# Reshaping a nanobody against proteasome subunit beta type-7

The target is proteasome subunit beta type-7 from Saccharomyces cerevisiae.

Target sequence: TQQPIVTGTSVISMKYDNGVIIAADNLGSYGSLLRFNGVERLIPVGDNTVVGISGDISDMQHIERLLKDLVTENAYDNPLADAEEALEPSYIFEYLATVMYQRRSKMNPLWNAIIVAGVQSNGDQFLRYVNLLGVTYSSPTLATGFGAHMANPLLRKVVDRESDIPKTTVQVAEEAIVNAMRVLYYRDARSSRNFSLAIIDKNTGLTFKKNLQVENMKWDFAKDIKGYGTQKI

Starting nanobody, numbered sequentially along the chain: EVQLLESGGGEVQPGGSLRLSCAASGFTVSGRKVSWYRQAPGKQREWVSHIKADDTTNYAESVKGRFTISRDNAKNTLYLQMSSLRAEDTAVYYCARRVLVGWLYEPVWGQGTLVTVKP

Every structure and effect described here comes from a prediction, not from an experiment.

## The binder's CDR3 and CDR2 loops

Q: What happens when Pro107 in CDR3 is swapped to Thr?

A: Predicted affinity increases greatly, and this mutant becomes the parent sequence, the baseline for further swaps. Neither residue touches the target consistently, although binder Trp103 gains packing against target Leu67. Removing proline's backbone constraint may let the loop settle differently.

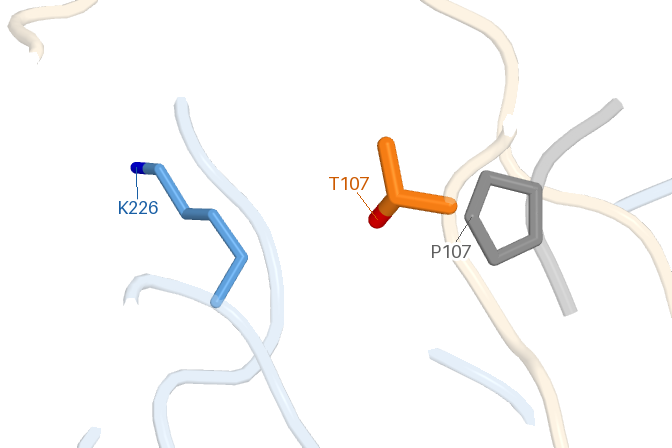
Pro107 to Thr with target Lys226, showing the old side chain in gray, the new one in orange and the target in blue. Here and below, any dashes link polar atoms that lie close in one sampled model; the text goes by what most predictions agree on, which may be fewer bonds.

Q: How does Lys52 to His in CDR2 fare?

A: Predicted affinity probably decreases, so lysine stays. Its hydrogen bond to the backbone of target Ser121 gives way to one between histidine and target Glu84, and the binder shifts. Lysine's longer reach may suit this spot better.

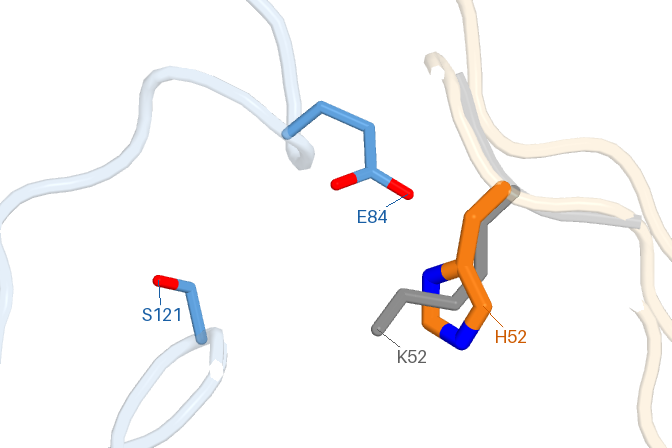
Lys52 to His, with target Glu84 and Ser121.

Q: What does Glu106 to Tyr in CDR3 do?

A: It decreases predicted affinity and is dropped. Neither side chain has a lasting target partner, but binder Arg32 trades packing on target Leu80 for target Ala83, and binder Tyr105 loses its packing against target Asp47. The bulky ring may disturb the interface indirectly.

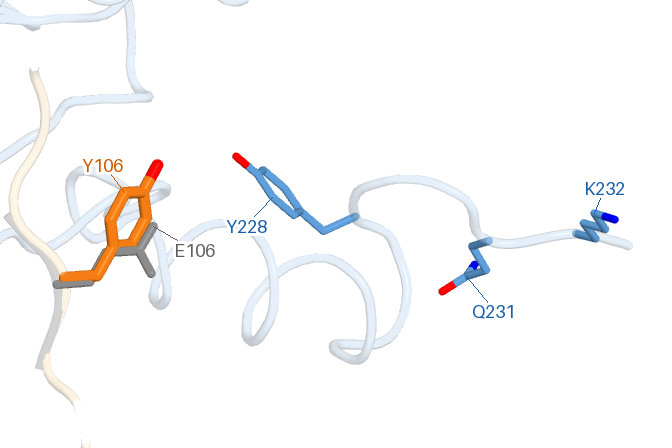
Glu106 to Tyr, with target Tyr228, Gln231 and Lys232.

Q: What follows from Ala53 to Lys in CDR2?

A: Predicted affinity is about the same, and alanine remains. Alanine rests against target Glu84, whereas lysine forms a backbone hydrogen bond with it. Elsewhere, gains and losses may cancel: binder Arg32, for example, gains a salt bridge to target Glu85 but leaves target Leu80.

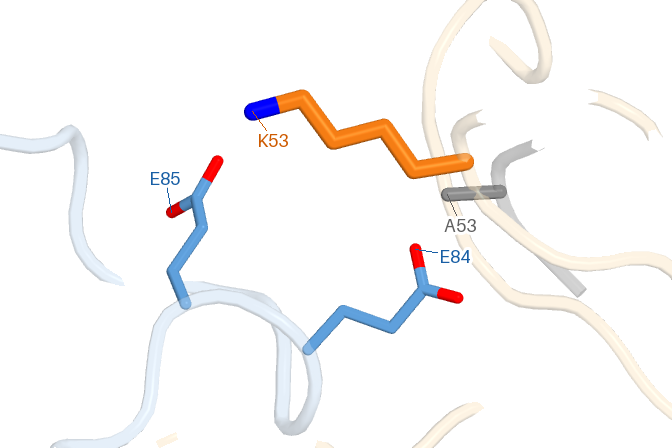
Ala53 to Lys, with target Glu84 and Glu85.

Q: What is the effect of Trp103 to Tyr in CDR3?

A: A decrease in predicted affinity is likely, and tryptophan is retained. Its broad ring lies against target Ile43, Glu64, Leu67, Lys68 and Val71. Tyrosine keeps only the helix residue Lys68, adding a hydrogen bond to it, which may not make up for the lost packing in this parent sequence.

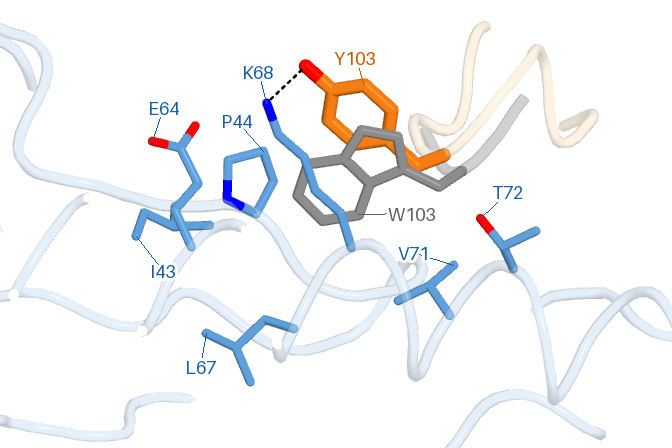
Trp103 to Tyr, with target residues including Ile43, Glu64, Leu67, Lys68 and Val71.

Q: And Thr107 to Asp in CDR3?

A: Predicted affinity decreases sharply, so threonine stays. Threonine has no regular target contact, and the mutant cannot be placed reliably, so contacts do not explain the result. Simply replacing proline is evidently not enough here.

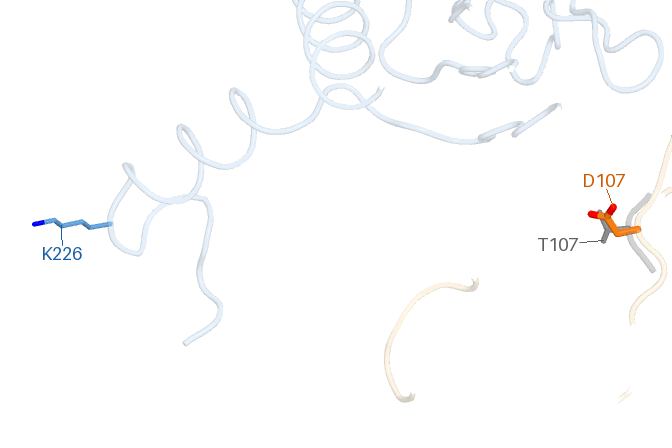
Thr107 to Asp, with target Lys226.

## CDR1 and the later stretch of CDR3

Q: What comes of Arg32 to Tyr in CDR1?

A: Predicted affinity hardly moves, and the parent sequence stands. Arginine lies against target Leu80 and forms a salt bridge with target Asp82. Tyrosine packs against both and hydrogen-bonds to the backbone of target Pro79, which may compensate for the lost charge pair.

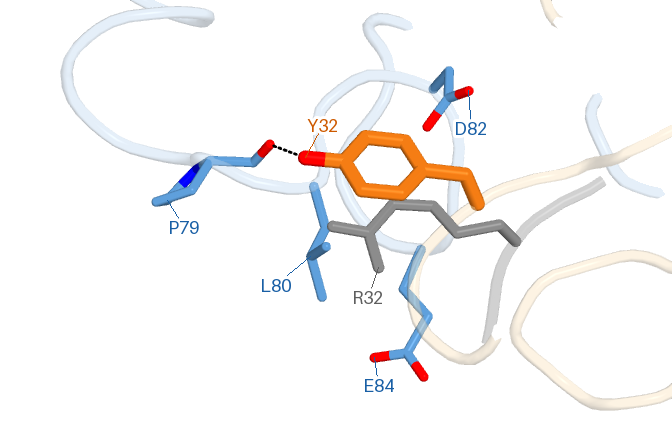
Arg32 to Tyr, with target Pro79, Leu80, Asp82 and Glu84.

Q: How does the binder respond to Tyr105 to His in CDR3?

A: There is a large decrease in predicted affinity, and the swap is discarded. Tyrosine fits against target Gly46, Asp47 and Asp82, linking separate loops. With histidine, the binder's placement becomes uncertain. The smaller, more polar ring may be unable to span that surface.

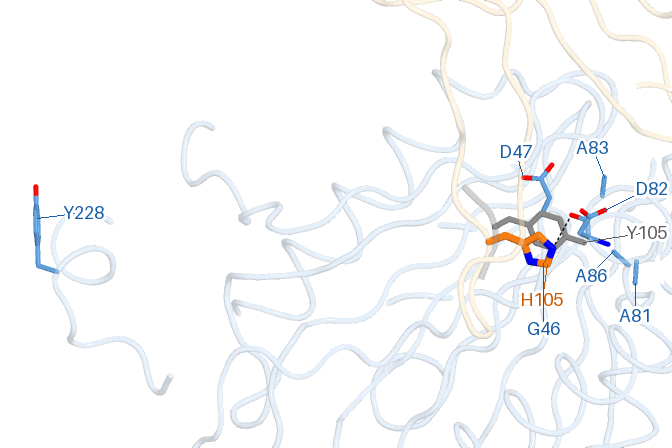
Tyr105 to His, with target residues including Gly46, Asp47, Asp82 and Ala83.

Q: What about Arg32 to Asn in CDR1?

A: Predicted affinity decreases, so arginine remains. In a shifted pose, asparagine touches target Asp82 and makes a backbone hydrogen bond with it, but the salt bridge and the contact with target Leu80 are gone. Since uncharged tyrosine is tolerated, size may matter more than charge.

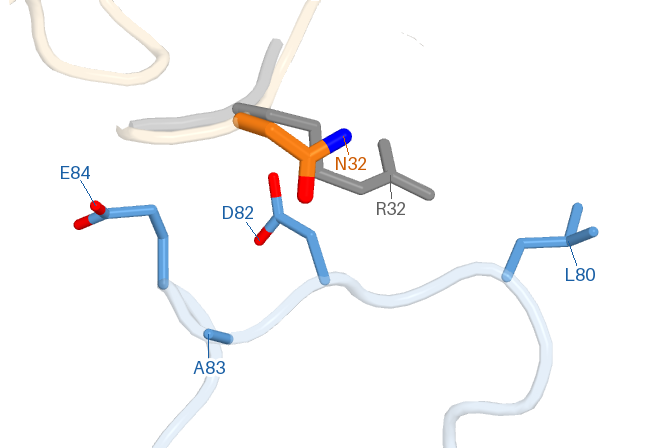
Arg32 to Asn, with target Leu80, Asp82, Ala83 and Glu84.

Q: What does Leu104 to Ser in CDR3 bring?

A: Predicted affinity decreases steeply, and leucine is kept. Leucine only grazes target Pro44 and Tyr228, yet the serine mutant has no dependable modelled position. Such light contacts explain little, so the hydrophobic side chain may also support the loop's shape.

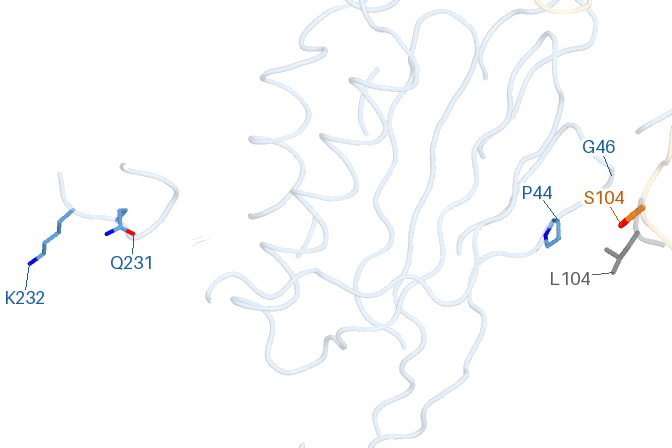
Leu104 to Ser, with target Pro44, Gly46, Gln231 and Lys232.

Q: How does Lys33 to Arg in CDR1 turn out?

A: It leaves predicted affinity essentially unchanged and is not adopted. Lysine brushes target Lys202 and Asn203, while arginine makes a salt bridge with target Glu84 and a backbone hydrogen bond with target Asp82. The pose moves and binder Arg98 and Trp103 lose some packing, perhaps offsetting those gains.

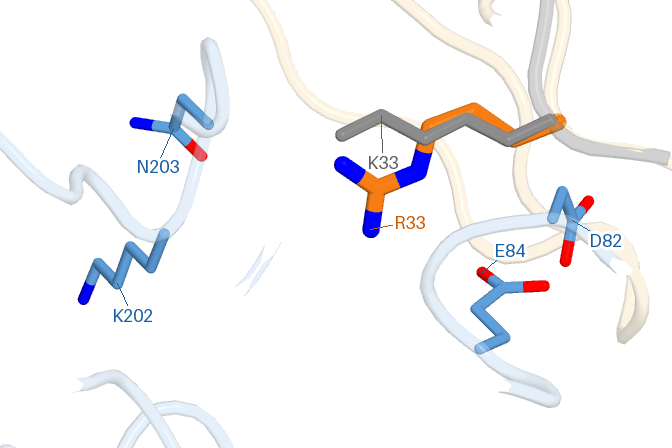
Lys33 to Arg, with target Asp82, Glu84, Lys202 and Asn203.

Q: What happens with Glu106 to Gln in CDR3?

A: Predicted affinity holds about level, and glutamate stays. Neither residue engages the target steadily, though binder Arg32 loses its packing against target Leu80. Taken with the tyrosine mutant, this suggests that shape counts for more than negative charge here.

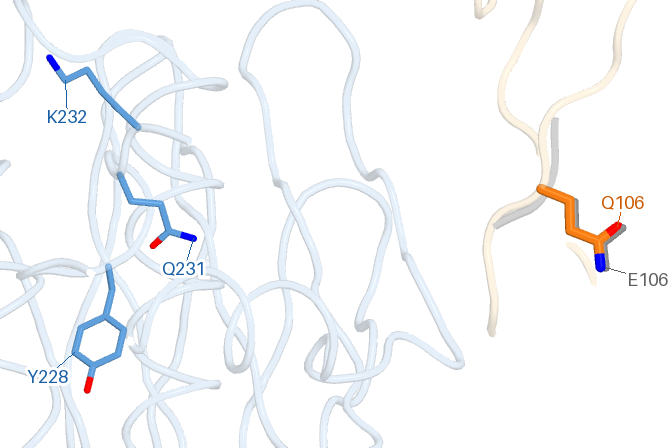
Glu106 to Gln, with target Tyr228, Gln231 and Lys232.

Q: Where does Leu104 to Thr in CDR3 lead?

A: Predicted affinity decreases greatly, and the parent sequence is retained. Leucine's faint contacts with target Pro44 and Tyr228 disappear, and the binder repositions. Threonine, like serine, is smaller and more polar, which strengthens the inference that this position needs hydrophobic bulk.

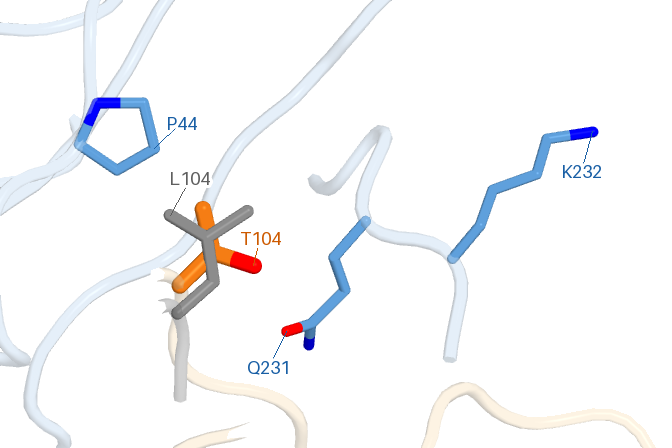
Leu104 to Thr, with target Pro44, Gln231 and Lys232.

Q: What is the result of Lys33 to Ser in CDR1?

A: A large decrease in predicted affinity leaves lysine in place. Lysine only skims target Lys202 and Asn203, but with serine no convincing arrangement of the complex emerges. Given that arginine is tolerated, length, positive charge or both may be needed.

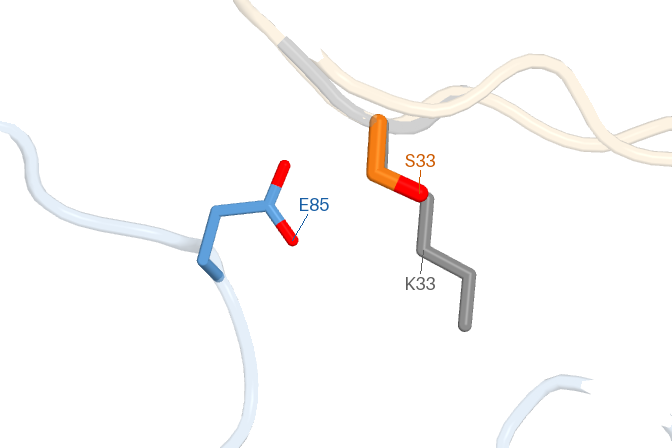
Lys33 to Ser, with target Glu85 and the old binder laid onto the new pose.

Q: How does Arg32 to Phe in CDR1 compare?

A: Predicted affinity stays much the same, so arginine is kept. Phenylalanine rests on target Asp82, without the salt bridge or the contact with target Leu80. The pose changes, and binder Arg98 gains a salt bridge to target Asp224. Again, a large side chain seems sufficient.

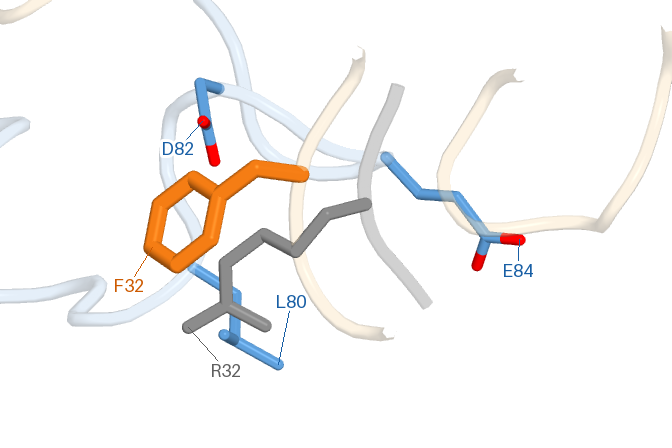
Arg32 to Phe, with target Leu80, Asp82 and Glu84.

## The target helix and the loop that follows it

Q: What does Leu100 to Ser in CDR3 do?

A: Predicted affinity increases, making this mutant the parent sequence. Leucine touches target Val71 and Ala81, whereas serine has no consistent partner. As the binder shifts, it sheds some other packing, but its Lys33 and Arg98 gain hydrogen bonds to the backbones of target Asn203 and Leu206, respectively. The smaller residue may allow a better overall fit.

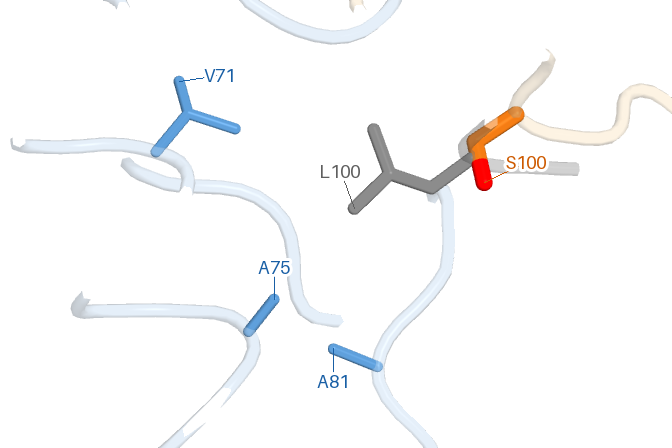
Leu100 to Ser, with target Val71, Ala75 and Ala81.

Q: What follows from Gly31 to Asn in CDR1?

A: The swap increases predicted affinity and joins the parent sequence. Glycine makes no lasting contact, while asparagine reaches target Leu80. This added packing may explain the gain, although the pose also moves and binder His50 loses its hydrogen bond to the backbone of target Asn203.

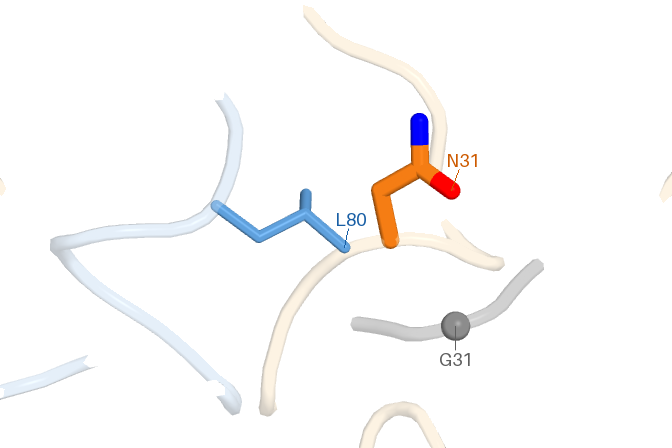
Gly31 to Asn, with target Leu80.

Q: What comes of Trp103 to Asp in CDR3?

A: Predicted affinity shows little change, and tryptophan stays. Its packing against target Lys68 and Val71 is replaced by a salt bridge to Lys68, with the like charge of target Glu64 close by. The bridge and new contacts elsewhere may compensate where tyrosine's hydrogen bond seems not to, though the parent sequences differ.

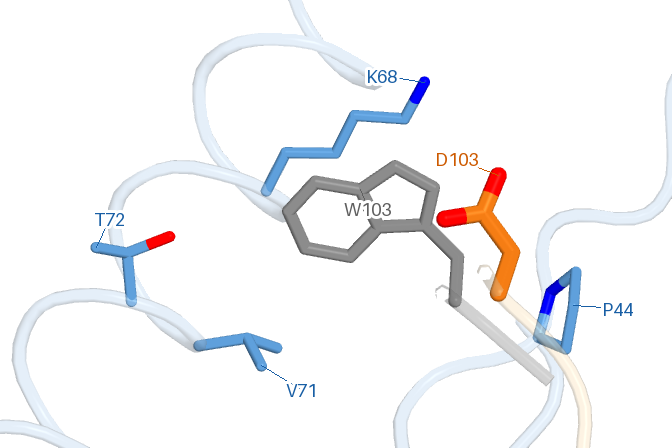
Trp103 to Asp, with target Pro44, Lys68, Val71 and Thr72.

## The whole interface

The best design carries Pro107 to Thr, Leu100 to Ser and Gly31 to Asn. Its predicted affinity is far above that of the start, and its interface is modelled with confidence.

Final sequence: EVQLLESGGGEVQPGGSLRLSCAASGFTVSNRKVSWYRQAPGKQREWVSHIKADDTTNYAESVKGRFTISRDNAKNTLYLQMSSLRAEDTAVYYCARRVSVGWLYETVWGQGTLVTVKP

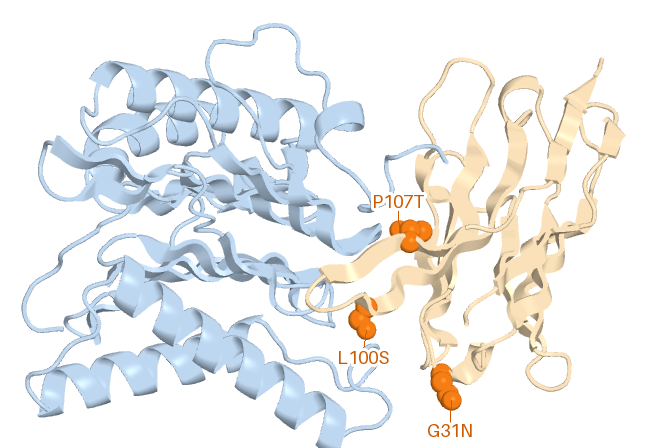
The final complex, with the target in pale blue, the binder in pale orange and side chains that differ from the start as orange spheres.

The predictions favor a binder that meets the target's acidic loops with positive charges. Binder Arg32 and Arg97 pair with target Asp82, and binder Arg98 pairs with target Asp47. Binder Lys33 and Lys52 hydrogen-bond to the target backbone at Asn203 and Ser121. Binder Tyr37, Trp47 and His50 cover the patch around target Asn203 and Thr204, although no swap tests them, or binder Arg97 and Arg98.

In CDR3, the predictions favor tyrosine at 105 to span the acidic loops, hydrophobic leucine at 104 beside target Pro44, a small serine at 100 and threonine at 107. Position 103 can meet the target helix with either tryptophan's broad ring or aspartate's charge. In CDR1, they favor asparagine over glycine at 31, a large side chain at 32 and a long, positive one at 33.

The choices to avoid, as modelled, are small polar residues at binder positions 32, 33 and 104, histidine at 105, tyrosine at 106 and aspartate at 107, and probably also histidine at 52 and tyrosine at 103.